# Substitutions in a nanobody directed at an NfeD-like domain

The target was the NfeD-like C-terminal domain-containing protein from Cyanobacteriota.

Target sequence: MTNTLATPKRITLFDHPGIAEVVRVISSTERGRVKFKASFWPARFYHPSQSDDCVLPTEQVTVVGIDGITLLVMPIHASAQIA

Starting nanobody, numbered sequentially along the chain: QVKLEESGGGLVQAGGSLRLSCAASGSVSRIAAVGWFRQAPGKEREFVADILLVLNSTYYADSVKGRFTIYRDNYKNTVYLQMNSLKPEDTAVYYCNARVYGTTDEYWGQGTQVTVSS

All structures were computer models, and every effect on binding was predicted from them rather than measured.

## CDR2 and CDR3 at the target's Tyr46, His47 and Leu13

Asp50Arg was predicted to destabilize the complex severely relative to the starting design, the first reference. Asp50, in CDR2, had hydrogen-bonded to the target's Tyr46 and His47 and rested against the histidine. The mutant could not be placed reliably, suggesting that a long, positive side chain was a poor replacement for this short hydrogen-bond acceptor.

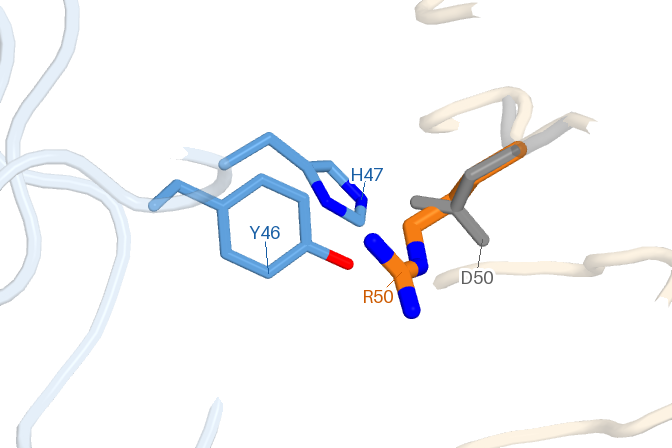
Asp50Arg overlaid on the reference pose beside the target's Tyr46 and His47, with the old side chain gray, the new one orange and target residues blue. In every panel, a dashed line is a polar contact in that particular model; some don't hold up in repeat predictions, and the text doesn't count them.

Thr103Asp, in CDR3, came out behind in the prediction. The threonine had only grazed the target's Ile11 and Thr12, and the mutant's pose was uncertain. So little contact did not explain the loss.

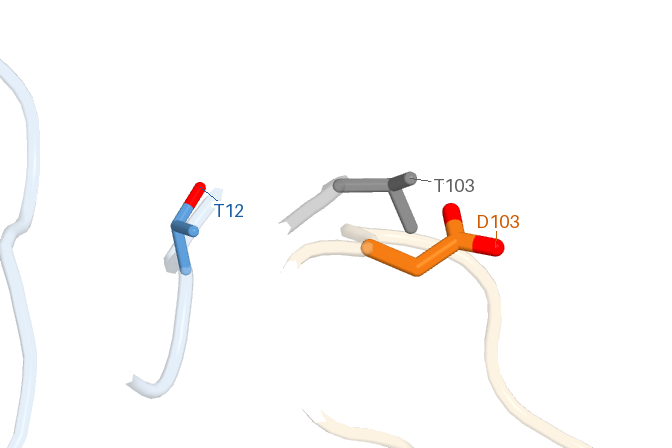
Thr103Asp near the target's Thr12.

Asp50Phe + Leu52Met + Tyr59His underperformed by a wide margin in silico. Besides removing the hydrogen-bonding carboxylate, it altered Leu52, which had lain against the target's Tyr46 and Val64, and Tyr59, which had met the target's Tyr46, His47 and Gln50. No dependable pose emerged, and the three CDR2 changes could not be judged separately.

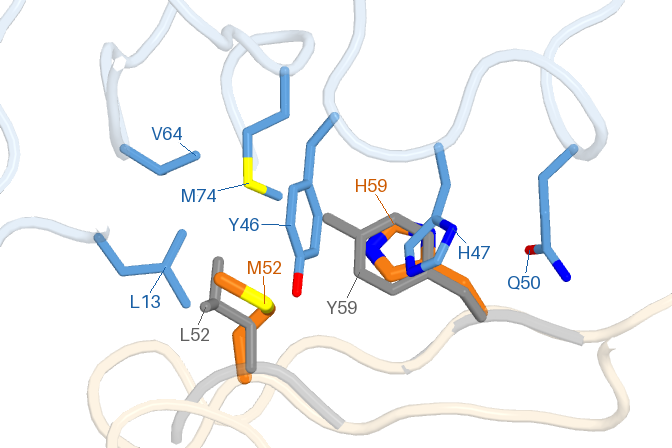
Leu52Met and Tyr59His overlaid on the reference pose, near the target's Tyr46, His47, Gln50 and Val64.

Tyr101Leu was predicted to destabilize the complex. This CDR3 tyrosine had spread across the target's Leu13, Phe14 and Asp15, whereas the mutant had no well-defined pose. In this background, the smaller leucine perhaps covered too little of that loop.

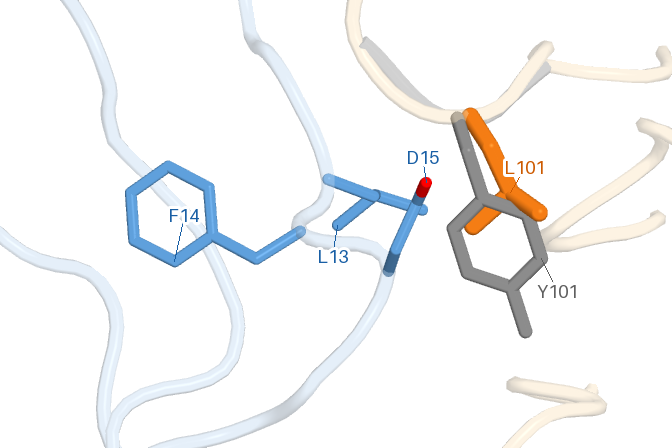
Tyr101Leu beside the target's Leu13, Phe14 and Asp15.

Leu52Tyr also came out behind in the prediction. The new ring gave up the target's Tyr46, kept Val64, reached Pro17 and Met74, and hydrogen-bonded to the backbone of Phe14. Meanwhile, the binder's Leu55 lost its contact with Met74. The additions apparently did not compensate for what was displaced.

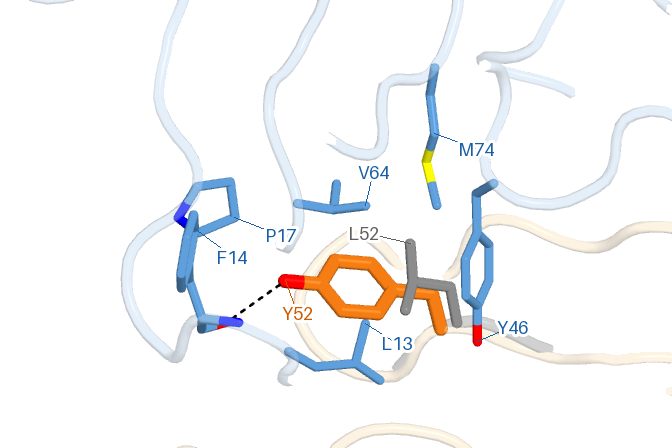
Leu52Tyr among the target's Phe14, Pro17, Tyr46, Val64 and Met74.

Leu52Ile + Tyr59Pro + Tyr101Asn was predicted to be strongly destabilizing, and its placement was unresolved. It removed the binder's aromatic rings from the target's His47 region and Leu13 loop, and reshaped the side chain facing the target's Val64. Proline might also have distorted the CDR2 backbone, although no single cause was isolated.

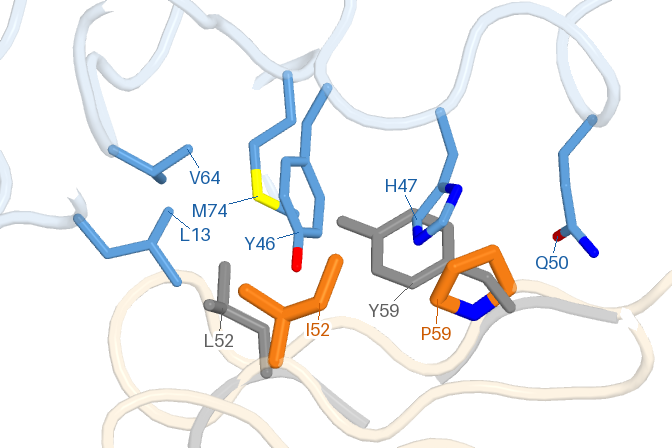
Tyr59Pro and Leu52Ile overlaid on the reference pose, near the target's Tyr46, His47, Gln50 and Val64.

Asp50Asn + Leu55Ser + Tyr59Leu underperformed in silico, again without a trustworthy pose. Asparagine kept the shape of Asp50 but not its charge, serine withdrew nonpolar surface from the target's Pro17 and Met74, and leucine replaced the ring beside the target's His47. Any of these could have contributed.

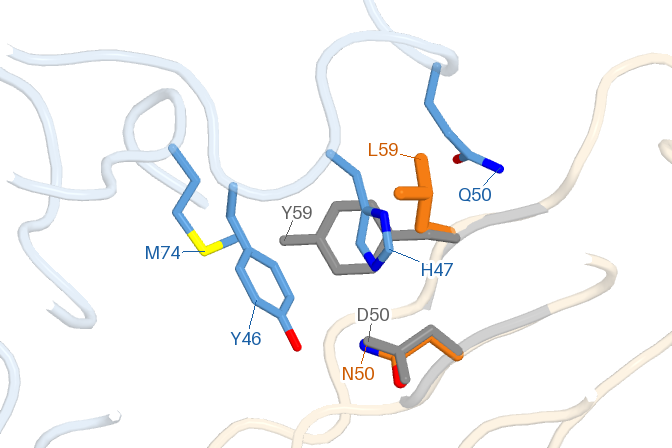
Tyr59Leu and Asp50Asn overlaid on the reference pose, near the target's Tyr46, His47 and Gln50.

Ala33Tyr + Asp50Ser + Thr104Phe fell far behind in the prediction. Ala33, in CDR1, had scarcely reached the target's Leu13 and Tyr46, while Thr104, in CDR3, had rested on the target's Arg10 and Ile11. With no reliable pose, crowding by the new rings could not be distinguished from loss of the Asp50 carboxylate.

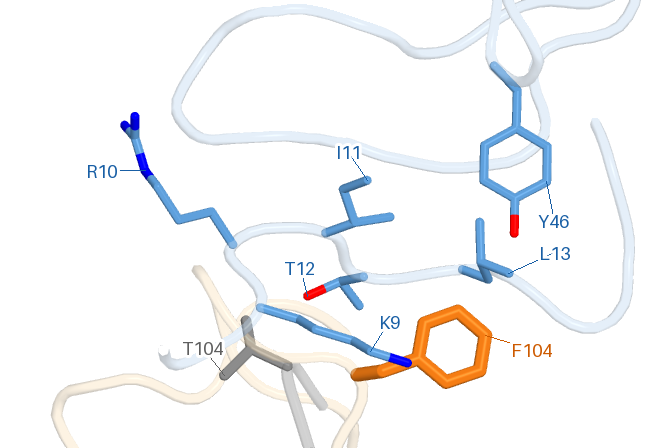
Thr104Phe near the target's Arg10, Ile11 and Thr12.

For Tyr59Val + Tyr101Arg + Thr104Ile, the prediction was a large destabilization and an uncertain pose. The binder lost the rings that had covered the target's His47 and Leu13, along with the hydroxyl near the target's Arg10. Reduced aromatic packing was a plausible but unconfirmed cause.

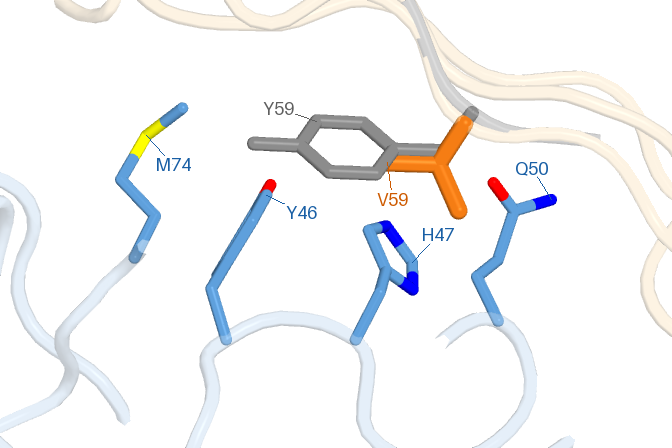
Tyr59Val overlaid on the reference pose, near the target's Tyr46, His47 and Gln50.

## CDR1 and its neighbours around the target's Leu13 and Val64

Ala32Gly was predicted to stabilize the complex and became the reference. The CDR1 alanine had packed against the target's Leu13, which glycine only brushed. Less contact did not itself explain the gain, but removing the methyl group may have let the loops settle differently. In the new reference, the binder's Leu52 also reached Leu13.

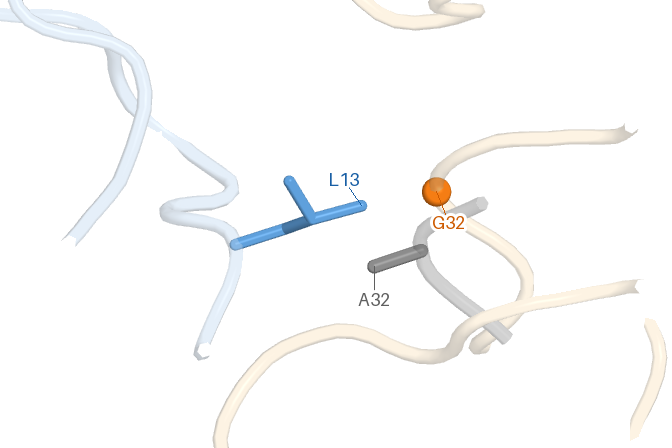
Ala32Gly beside the target's Leu13.

Leu52Tyr, repeated on the Gly32 background, underperformed markedly in silico. Like leucine, tyrosine contacted the target's Leu13 and Val64, but it exchanged Tyr46 for Met74. In both single mutants, therefore, position 52 had left Tyr46, a loss that may have been costly with only alanine at the binder's position 33.

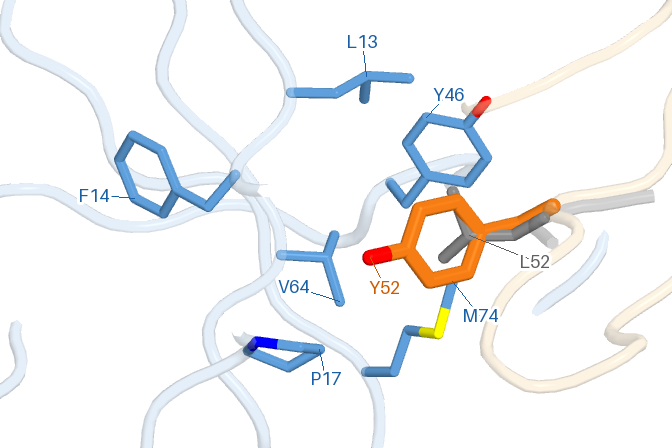
Leu52Tyr among the target's Leu13, Tyr46, Val64 and Met74.

Thr104Ile came out behind in the prediction. Both side chains lay against the target's Arg10, so the contacts offered no clear explanation. A small polar residue may simply have suited that charged neighbour better.

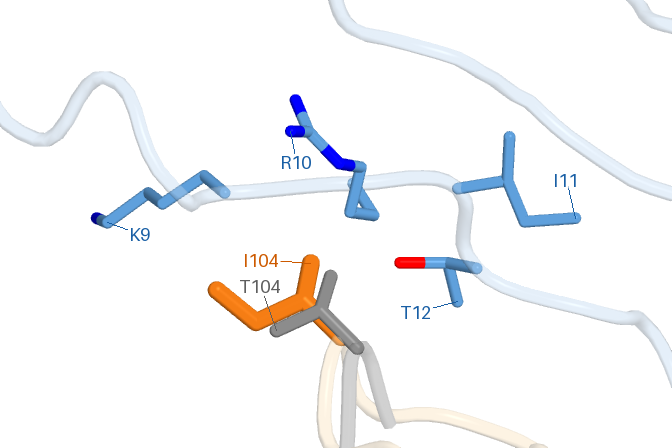
Thr104Ile near the target's Arg10 and Ile11.

Ala33Phe + Asn56Gly + Val100Leu was predicted to destabilize the complex. Phe33 packed against the target's Leu13, Tyr46, His47 and Met74, but the pose shifted. The binder's Leu52 lost Leu13 and Tyr46, and its Asp50 lost the hydrogen bond to Tyr46. In CDR2, Gly56 gave up a faint contact with the target's Gln81, while position 100, in CDR3, still only skimmed Leu13. The ring may have displaced Leu52, though glycine could also have loosened CDR2.

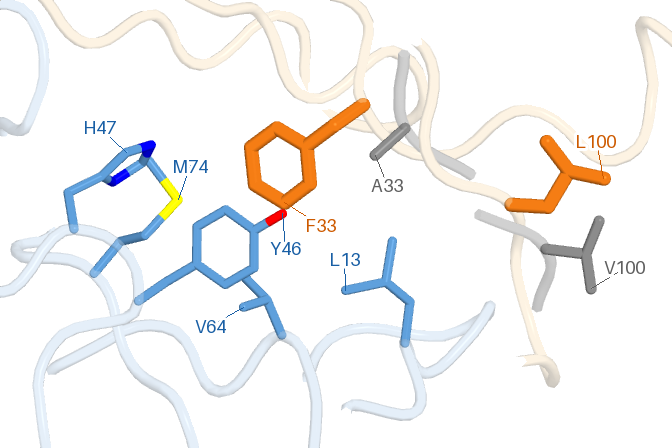
Ala33Phe and Val100Leu near the target's Leu13, Tyr46, His47 and Met74.

Val54Tyr, in CDR2, underperformed in silico. Tyrosine retained valine's contact with the target's Pro17 and added both packing and a hydrogen bond to the backbone at Val64. However, the binder's Leu55 lost Pro17, suggesting that the larger side chain gained its contacts at a neighbour's expense.

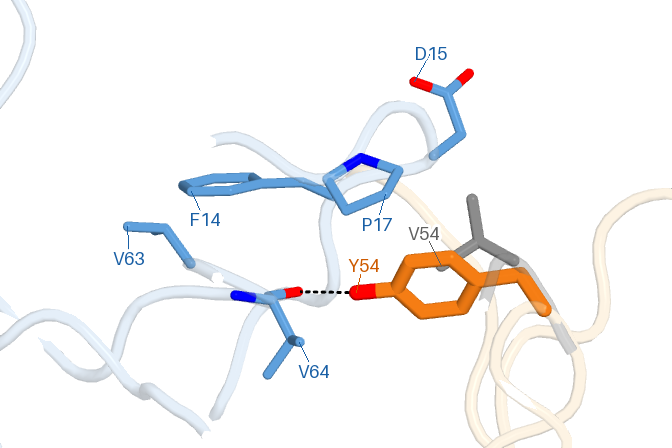
Val54Tyr beside the target's Pro17 and Val64.

Ala33Phe + Leu52Tyr + Val100Leu came out ahead in the prediction and became the reference. In a shifted pose, Phe33 covered the target's Leu13, Tyr46 and Met74, and Tyr52 moved off Leu13 and Tyr46 to lie on Pro17, Val64 and Met74. Leu100 remained marginal, and the binder's Arg30 gained a salt bridge to the target's Asp15. On the binder side, Asp50 and Tyr59 lost Tyr46, and Leu55 lost Met74.

The two rings seemed complementary, with Phe33 occupying the surface that Tyr52 vacated. This would account for the poorer predictions when either appeared without the other, although the pair was never tested apart from Val100Leu.

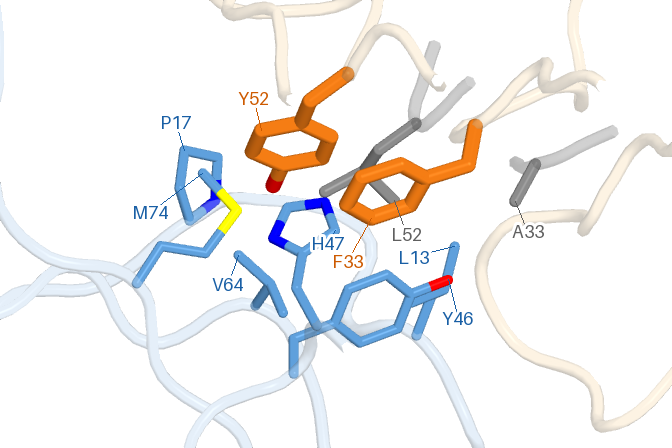
Leu52Tyr and Ala33Phe among the target's Leu13, Pro17, Tyr46, Val64 and Met74.

## CDR3 and the surface around the target's Leu13 and Asp15

Glu106Asp left the predicted stability about the same and was not retained. Neither acidic side chain made a persistent contact with the target, consistent with a CDR3 position outside the interface.

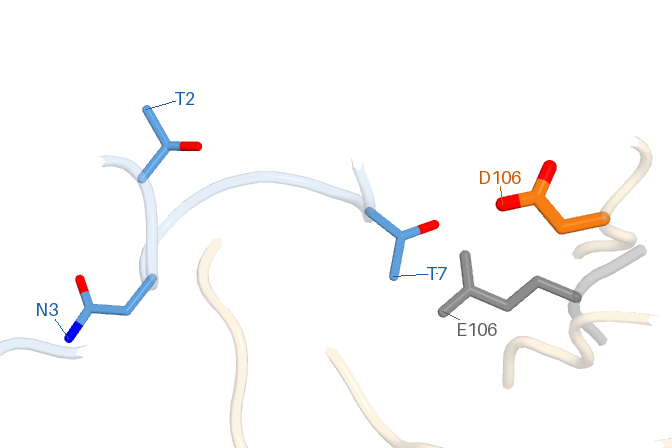
Glu106Asp with the target's Thr2, Asn3 and Thr7.

Tyr101Leu, now on the Phe33 and Tyr52 background, outperformed the reference in silico and replaced it. Leucine kept tyrosine's contact with the target's Leu13 and relinquished Asp15, while the binder's Thr103 gained a backbone-to-backbone hydrogen bond with Leu13. The same substitution had been unfavorable in the starting design. Here the tyrosine no longer lay on the target's Phe14, and the binder's Arg30 engaged Asp15, so the ring may have become dispensable, allowing CDR3 a closer approach.

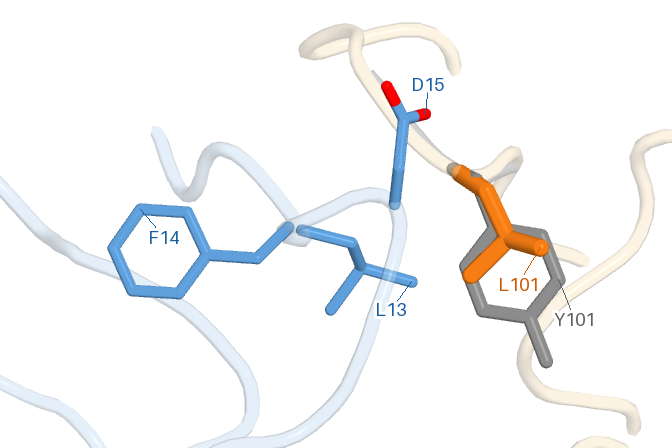
Tyr101Leu near the target's Leu13, Phe14 and Asp15.

Leu100Pro finished roughly level in the prediction and was not carried forward. Both residues made only glancing contact with the target's Leu13. Elsewhere in the binder, Arg99 lost its packing on Leu13, Thr103 its backbone bond to that residue, and Thr104 its contact with the target's Thr12. Why these losses mattered so little was unclear.

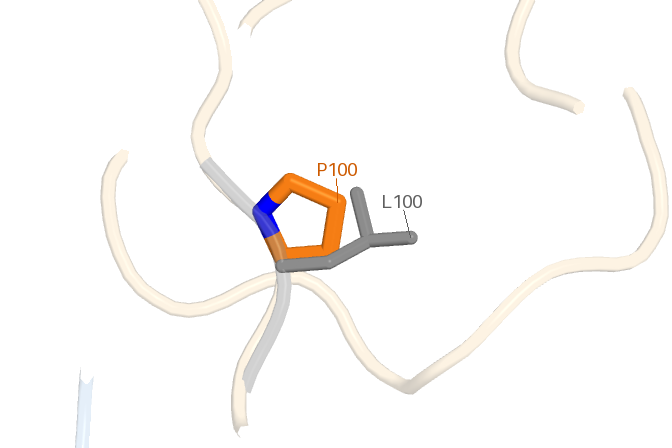
Leu100Pro, with no target residue near enough to be drawn.

Phe33Ala + Tyr52Leu + Gly102Asn was predicted to destabilize the complex substantially. The pose shifted, with Ala33 hardly reaching the target and Leu52 returning to the target's Leu13, Tyr46 and Val64. Asn102 kept glycine's backbone bond to Leu13 and both hydrogen-bonded to and packed against the target's Asp15. The binder's Asp50 and Tyr59 regained Tyr46, and Leu55 regained Met74, but its Phe47 lost the target's Pro48, and Arg99 and Thr103 lost their hold on Leu13. The result fitted a role for the paired rings, although Asn102 may have shared responsibility.

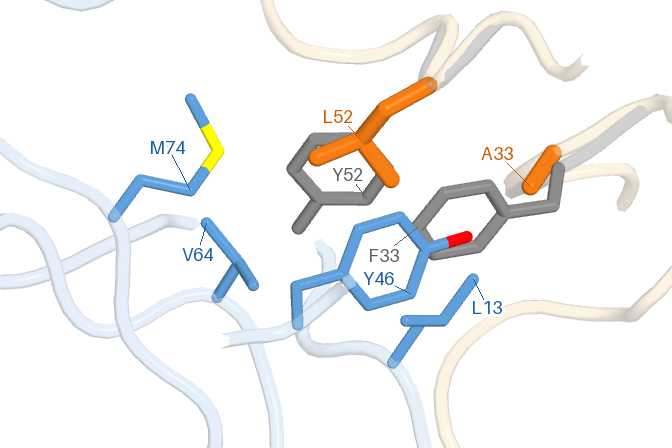
Tyr52Leu and Phe33Ala near the target's Leu13, Tyr46, Val64 and Met74, with the reference overlaid on the new pose.

## What the predictions favored at this interface

The best design carried Ala32Gly + Ala33Phe + Leu52Tyr + Val100Leu + Tyr101Leu. It came out far ahead of the starting nanobody in the prediction, with a confidently modelled interface.

Final sequence: QVKLEESGGGLVQAGGSLRLSCAASGSVSRIGFVGWFRQAPGKEREFVADIYLVLNSTYYADSVKGRFTIYRDNYKNTVYLQMNSLKPEDTAVYYCNARLLGTTDEYWGQGTQVTVSS

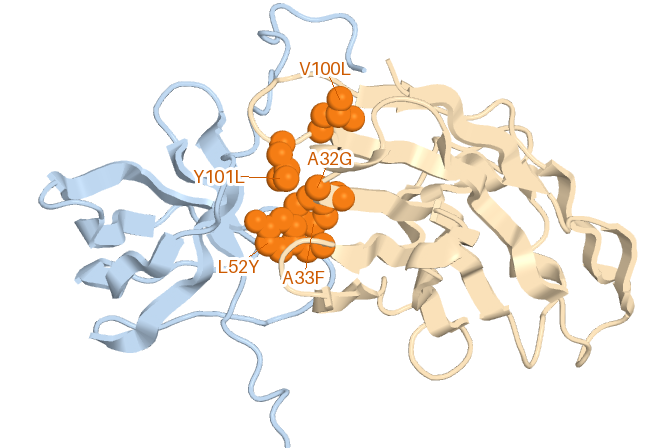
The whole final complex, with the target pale blue, the binder pale orange and side chains differing from the start shown as orange spheres.

The predictions favored covering the target's largely nonpolar surface at Leu13, Pro17, Tyr46, Val64 and Met74 with the binder's Phe33 and Tyr52 together. This pair was accompanied by glycine at position 32 and by aliphatic Val54 and Leu55 against Pro17. At the target's His47, the preferred arrangement kept the binder's Asp50 as a short hydrogen-bond acceptor, with aromatic Phe47 and Tyr59 alongside.

Along the target's Arg10 to Asp15 segment, the favored binder formed backbone hydrogen bonds through Gly102 and Thr103, packed Arg99 against Ile11 and Leu13, and paired Arg30 with Asp15. Position 101 preferred leucine in the remodelled interface but tyrosine in the starting one, and position 104 preferred threonine to isoleucine. The changes tried at positions 100 and 106 alone made little difference.

The predictions argued against arginine at the binder's position 50, aspartate at 103, tyrosine at 54, and a ring at either 33 or 52 without its partner. Every mutant replacing Asp50 or Tyr59 also fell behind, though mostly with other substitutions present. Added contacts were not enough in themselves, and bulky side chains appeared to help only when their neighbours covered the surface left behind.